# Side-chain replacements in a minibinder against a CopG family protein

The target is an archaeal ribbon-helix-helix protein of the CopG family.

Target sequence: MIEKRDQLIGIRFTKKEGDIIKSLAKNRDITITDFIREAVFSHINNLKENVGNINIDFFMKNFKLINDSVDSVNESIKVMKKEFNLYDFSKLKVDLLRMENRSRDLESF

Starting binder sequence: SRLDLAALRADPEIRRAIRSVRSPIRNFLGRLDRPGPHRISPEEVDELAAEVYESVVALKEALEERA

Folding the sequences together gives this model.
Amino acid sequence: MIEKRDQLIGIRFTKKEGDIIKSLAKNRDITITDFIREAVFSHINNLKENVGNINIDFFMKNFKLINDSVDSVNESIKVMKKEFNLYDFSKLKVDLLRMENRSRDLESF
Amino acid sequence: SRLDLAALRADPEIRRAIRSVRSPIRNFLGRLDRPGPHRISPEEVDELAAEVYESVVALKEALEERA
Repeated sequence: MIEKRDQLIGIRFTKKEGDIIKSLAKNRDITITDFIREAVFSHINNLKENVGNINIDFFMKNFKLINDSVDSVNESIKVMKKEFNLYDFSKLKVDLLRMENRSRDLESF
Repeated sequence: SRLDLAALRADPEIRRAIRSVRSPIRNFLGRLDRPGPHRISPEEVDELAAEVYESVVALKEALEERA
């Protein structure tokens, strides 16, 4: 359902500012109101994206580390089987411990 | 579309998928650390690795559904 535009917020511009806004809106073939609305919400989205991007990038970095470790675990298993060496789990344990630590970090988000 | 961390924190399926990744990893580590004469078999290694892989894929897919 489309939300109603039932709030009025007033803003004053200098004559020079107003003339610039009118010219830019005309050049884009939109109303002054639409031009200002687009500019305000573009700024709001930039603010949200900066905060969200930092936090989500950290989250995705932890997930990427887990995902890359899955590949390393699978490769170690292939090598261990090819060499008939199911006695030395040192590398496999390191990869699994890394995954556990990252998964704990994800859980705490 | 871009992921929103606040939405992910509030999503019970994402929270469950994250928690479900830890269990198979700990099970694998536990089996590798088990003392005694019973060597882990190639079949057990494959089963435990598959459980880890599947849990990570499930989390990946849940994240992709929300992107």

All structures and effects described here are predictions from a model, and none has been checked by experiment.

1. The first mutant carries V52F in binder helix 3, where valine rests against target M99. Predicted affinity decreases sharply, and the starting binder remains the parent sequence. The mutant cannot be placed reliably on the target, so its contacts are unknown, but the ring may be too large for the space.

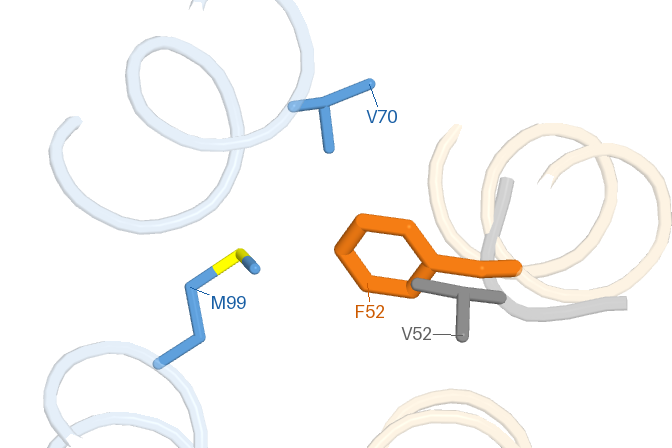
V52F beside target V70 and M99, with the old side chain gray, the new one orange and target residues blue. Dashes in these pictures mark polar contacts in a single prediction; the description keeps to bonds found in a majority of the models.

2. R26Y replaces an arginine in binder helix 2 that lies against target E100 and forms a salt bridge with it. The mutant comes out behind in the prediction. Tyrosine still touches E100 and donates a hydrogen bond, but this neutral, rigid group probably compensates poorly for the charge pair present in this parent.

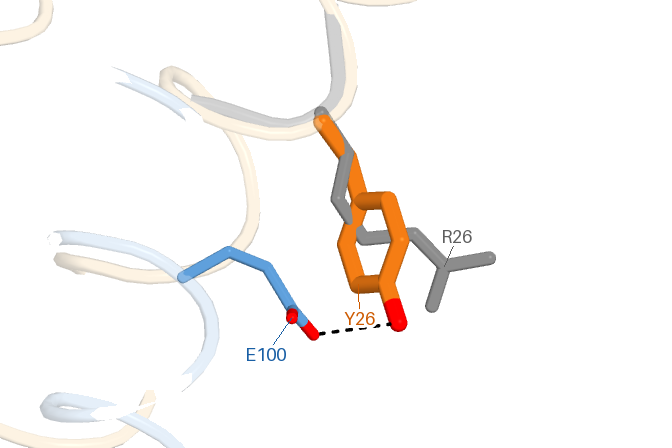
R26Y beside target E100.

3. In binder helix 3, D46Y replaces the salt-bridge partner of target K81. Predicted binding is weaker. The tyrosine lies against target I77 and K81, while binder R39 gains contact with target F89 and binder Y53 loses target V70. The added packing appears to be worth less than a negative charge opposite the lysine.

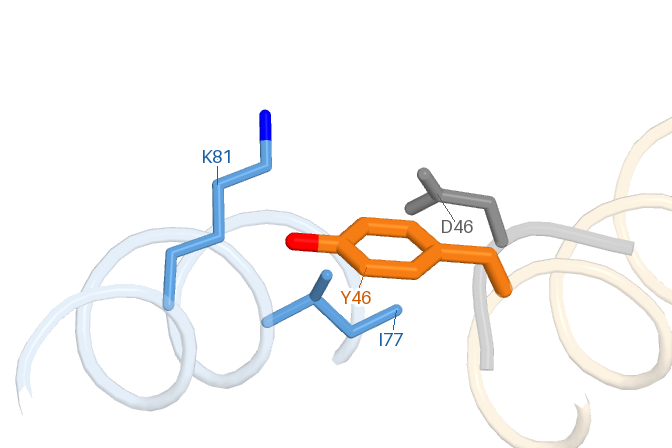
D46Y with target I77 and K81.

4. R22H+P42I+V45I alters two binder helices. In helix 2, R22 forms salt bridges with target E100 and E107 and touches S103 and R104. In helix 3, P42 grazes target K81 and V45 meets target I77. Predicted affinity increases, and the mutant becomes the parent sequence. H22 rests against target E100 and R104 and hydrogen-bonds to S103, I42 reaches target K81 and L86, and I45 keeps the I77 contact. The extra nonpolar surface may outweigh both the lost salt bridges and a new approach of binder R26 to the like-charged target R104, though no single replacement can be credited.

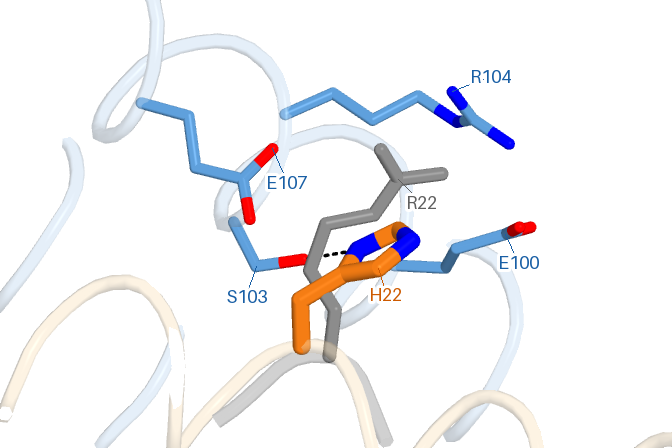
R22H among target E100, S103, R104 and E107.

5. R9M+R15W+V52I changes one residue in each binder helix. R9 touches target F109, R15 hydrogen-bonds to the backbone of target E107 and F109, and V52 meets target M99. The combination is predicted to destabilize the complex. All three new residues keep the same neighbors and binder V56 gains target N67, but W15 offers packing in place of hydrogen bonds. Losing those bonds is a plausible cause, although it is not isolated here.

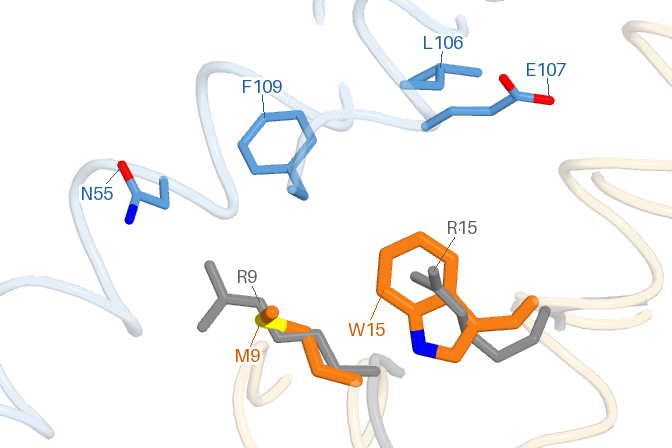
R9M and R15W near target N55, L106, E107 and F109.

6. P24S replaces a proline in binder helix 2 that has no lasting contact with the target. The mutant comes out ahead in the prediction and is carried forward. Serine makes no lasting contact either, but binder H22 now hydrogen-bonds to target E100 and E107 and simply rests against S103. Binder R26 is no longer close to target R104, and binder V52 loses target M99. Proline lacks the backbone NH that a helix uses for hydrogen bonding, so its removal may let helix 2 settle into a better fit.

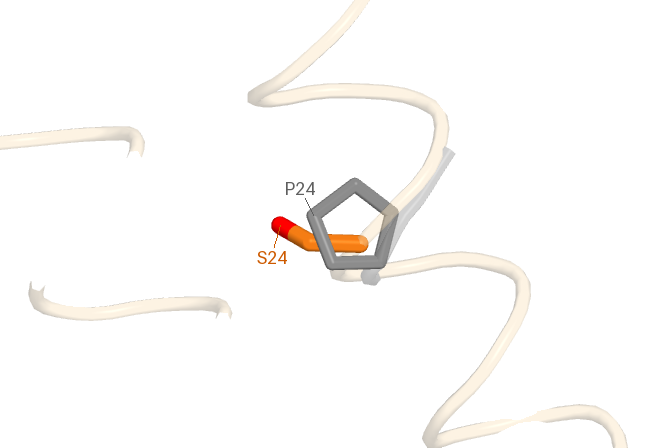
P24S, with no target residue near enough to be drawn.

7. Y53A removes a ring in binder helix 3 that leans on target V70. Predicted affinity is essentially unchanged, and the parent sequence keeps its tyrosine. Alanine scarcely reaches V70, which suggests that this contact contributes little.

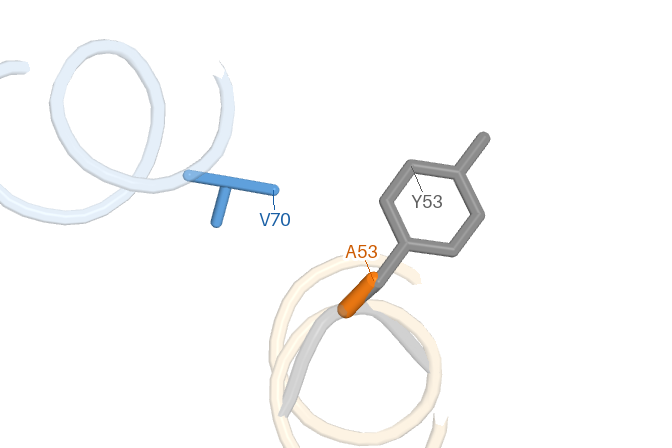
Y53A beside target V70.

8. In L32M+D33E+I42L, the original L32 of binder helix 2 sits against target F89, L92 and K93, and its neighbor D33 forms a salt bridge with K93. I42 in helix 3 touches target K81 and L86. Predicted binding is much weaker. M32 adds target L96, E33 touches K93 without the salt bridge, and L42 exchanges target L86 for M80. Binder I25 and V56 also lose target L96 and I66, respectively. The individual effects cannot be separated, but even conservative replacements seem able to upset the geometry of packing and charge pairing.

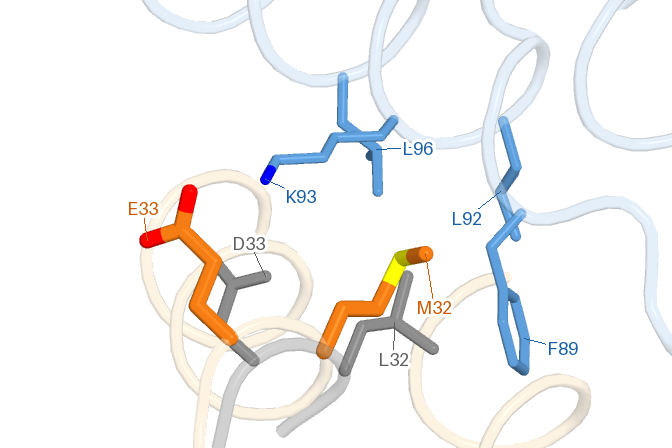
L32M and D33E with target F89, L92, K93 and L96.

9. P35K replaces a proline at the end of binder helix 2 that makes no persistent target contact. The change is predicted to stabilize the complex and joins the parent sequence. Lysine does not engage the target either, but binder P37 in the following loop now meets target L86 and F89, and binder I42 gains target M80. Binder L32, I40 and V56 lose target L92, F89 and I66, respectively. The benefit is probably indirect, through a rearranged helix end and loop.

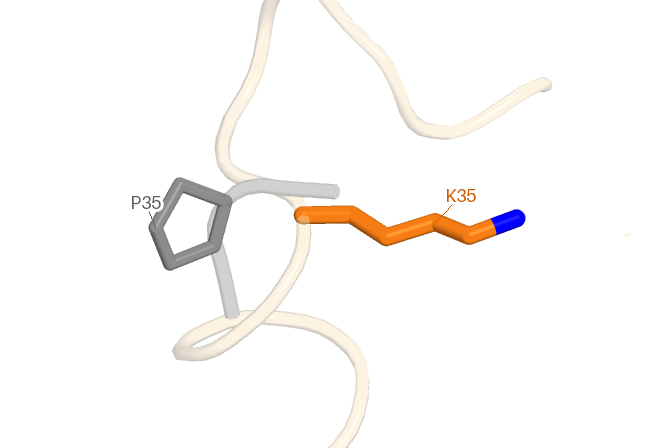
P35K, with no target residue close enough to appear.

10. G36L adds a side chain to that binder loop, where glycine just brushes target F89. Predicted affinity decreases. Leucine finds no stable partner, and the only new contact is between binder V56 and target N67. The contacts do not explain the loss, but the turn may need backbone angles that glycine adopts more easily.

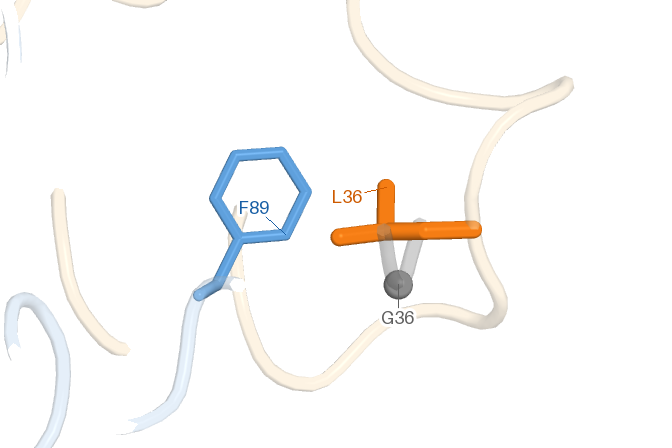
G36L near target F89.

11. R2Y+I25S+V52I spans the binder. R2 in the opening loop grazes target N53, I25 in helix 2 nestles against target L96, M99 and E100, and V52 lightly touches target V70 and M99. The mutant comes out far behind in the prediction. Y2 has no lasting contact, S25 loses L96, and I52 meets M99. Binder V21, L29 and L32 gain contacts, but binder H22 loses its hydrogen bond to target E100 and its packing against E107, and binder P37 loses target L86. A small polar serine at a largely nonpolar site is a likely contributor, though the other replacements may share the cost.

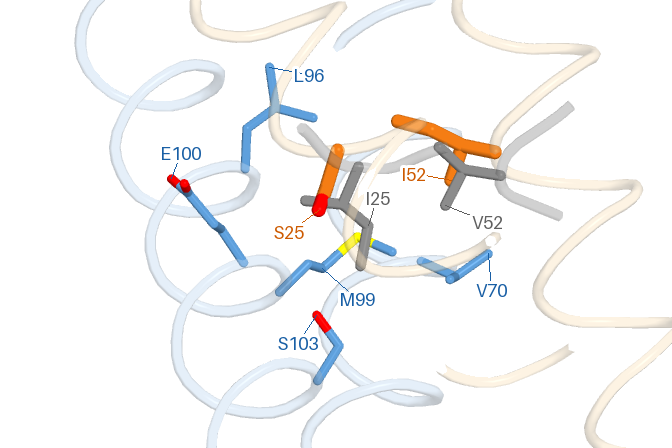
I25S and V52I with target V70, L96, M99, E100 and S103.

12. L3F changes a leucine in the binder's opening loop that rests on target I56. Predicted affinity decreases greatly. Phenylalanine also touches I56, and binder L32 regains target L92, so the contacts give no clear explanation. A flat, rigid ring may fit this surface less well than a branched aliphatic chain.

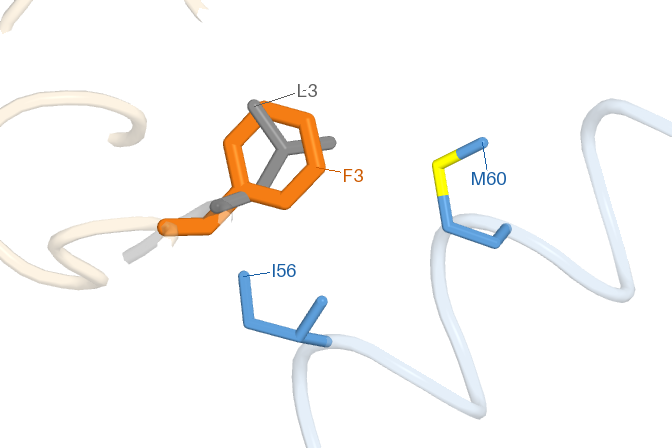
L3F beside target I56 and M60.

13. R26A shortens the helix 2 arginine, which in this parent sequence touches target E100 without a salt bridge. The prediction is about level, and arginine is retained. Alanine hardly reaches E100, binder H22 loses its hydrogen bonds to target E100 and E107, and binder V56 gains target N67. Neither the arginine nor those hydrogen bonds appear essential here. The earlier cost of R26Y may therefore reflect the ring's bulk or a salt bridge that mattered only in the starting binder.

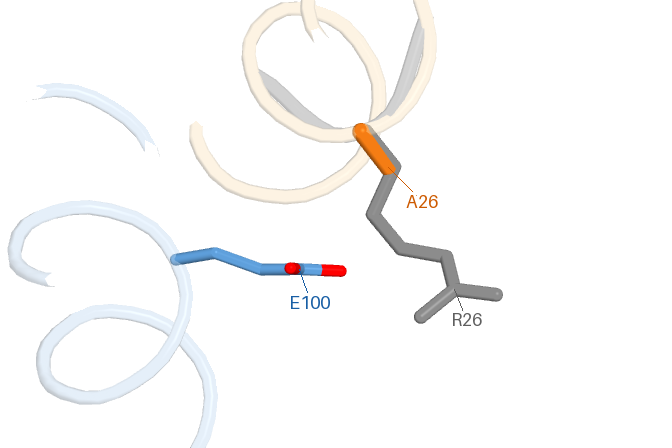
R26A beside target E100.

14. I25Y puts an aromatic residue where the binder's isoleucine fits against target L96, M99 and E100. It is predicted to destabilize the complex severely. Tyrosine keeps those neighbors, reaches target I66 and hydrogen-bonds to target S69. Some contacts form elsewhere, but binder L29, I42 and V56 lose target E100, M80 and F63, respectively. The ring probably acts as a wedge, gaining its own contacts at the expense of the wider fit.

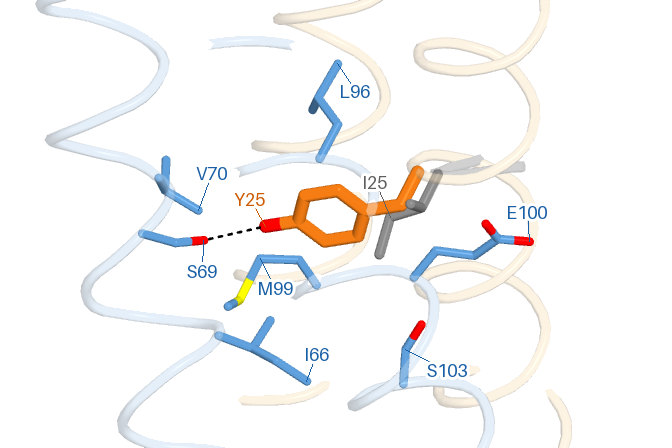
I25Y among target I66, S69, V70, L96, M99, E100 and S103.

15. H22T+P37Y+V56L alters three binder sites. H22 hydrogen-bonds to target E100 and E107 and touches S103 and R104, loop residue P37 sits against target F84, L86 and F89, and V56 in helix 3 meets target F63. Predicted binding is far weaker. T22 hydrogen-bonds to S103 and E107 but leaves E100 and R104, Y37 retains only F89, and L56 adds target I66 and V70. Binder L32, I40 and I42 also gain contacts. Poorer coverage by residues 22 and 37 may outweigh these gains, although crowding by L56 is also possible.

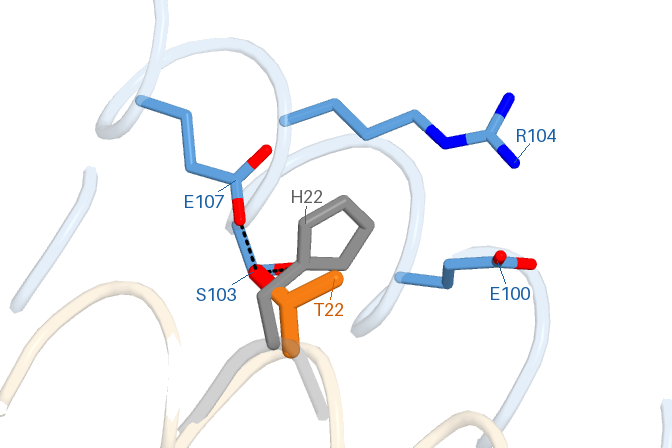
H22T with target E100, S103, R104 and E107.

16. L8Y replaces a leucine in binder helix 1 that only skims target I56 and F59. The mutant comes out behind in the prediction. Tyrosine makes no consistent target contact, and its larger, more polar side chain may be harder to accommodate beside this nonpolar patch.

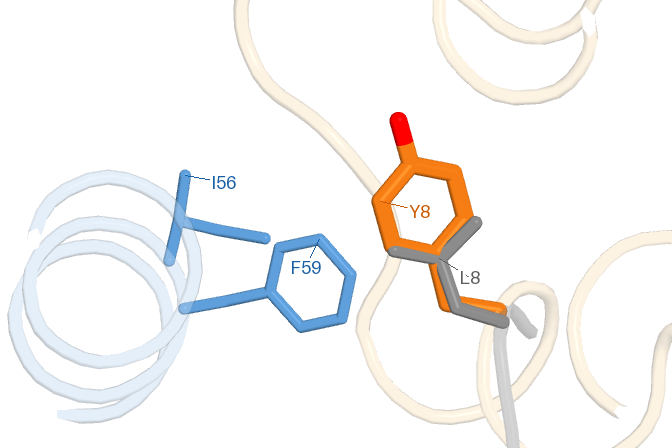
L8Y near target I56 and F59.

17. R19V replaces an arginine in binder helix 2 that has marginal contact with target E107. Predicted affinity stays about the same, and the parent sequence is kept. Valine is equally peripheral, while binder V56 gains target N67. A positive charge that is merely near a glutamate seems to add little.

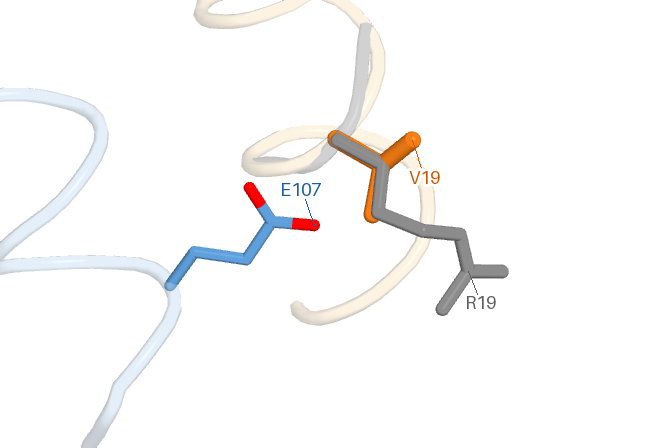
R19V near target E107.

18. I25V+F28Y+I42M modifies three nonpolar binder residues. I25 touches target L96, M99 and E100, F28 in the same helix lies against target L92 and L96, and I42 meets target M80 and K81. Predicted affinity decreases sharply. Each new residue keeps the same partners, and binder L32, V52 and V56 gain contacts while binder P37 loses target L86. These shifts do not readily explain so large a loss. A cavity left by valine, a partly buried tyrosine hydroxyl or the flexibility of methionine could each contribute.

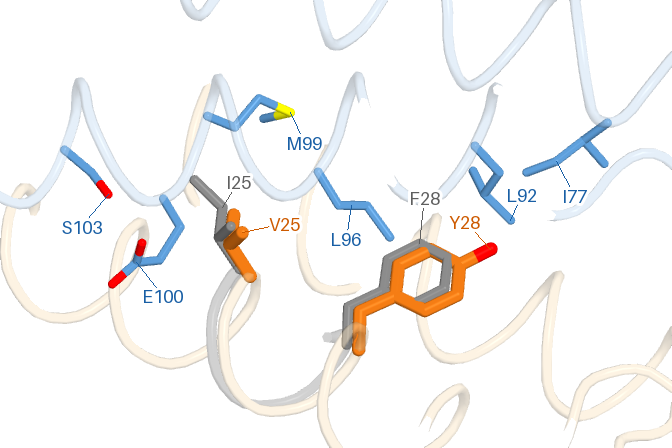
I25V and F28Y with target I77, L92, L96, M99, E100 and S103.

The best design is mutant 9, which carries R22H+P24S+P35K+P42I+V45I. Its predicted binding is much stronger than that of the starting binder, and its interface is modelled with confidence.

Final binder sequence: SRLDLAALRADPEIRRAIRSVHSSIRNFLGRLDRKGPHRISIEEIDELAAEVYESVVALKEALEERA

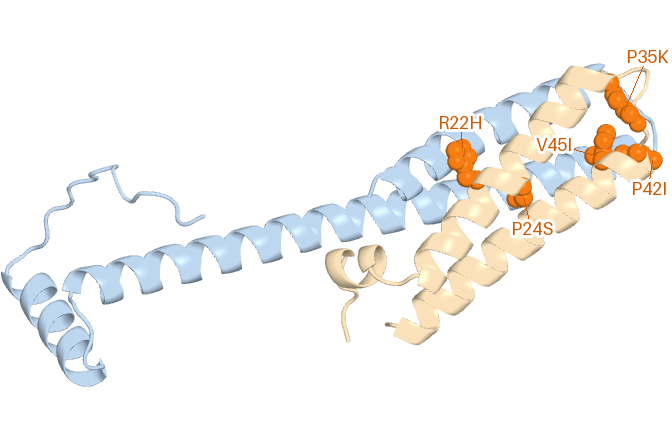
The final complex, with the target pale blue, the binder pale orange and side chains that differ from the start as orange spheres.

The predictions favor a binder that covers the target's nonpolar helical surfaces with closely fitted side chains. In binder helix 2, I25, F28, L29 and L32 cover the target from F89 to E100, and I18 meets target F59 and L106. Binder P37 lies against target F84, L86 and F89. In helix 3, I42 and I45 cover target I77, M80 and K81, while V56, L59, K60 and L63 gather around target F63. Binder position 25 appears to need a medium-sized aliphatic residue, position 3 favors leucine over phenylalanine, and position 52 is best left as valine among the residues tried.

For polar contacts, the predictions favor keeping binder D33 and D46 opposite target K93 and K81. Histidine suits binder position 22, between target E100 and E107, although the evidence at positions 22 and 33 comes only from combined replacements. Binder positions 19, 26 and 53 tolerate smaller side chains. Away from direct contact, serine at 24 and lysine at 35 are preferred to helical prolines, and glycine is preferred to leucine at loop position 36. The clearest thing to avoid is added aromatic bulk: a new phenylalanine or tyrosine at binder position 3, 8, 25, 26, 46 or 52 weakens predicted binding, even where it creates new contacts.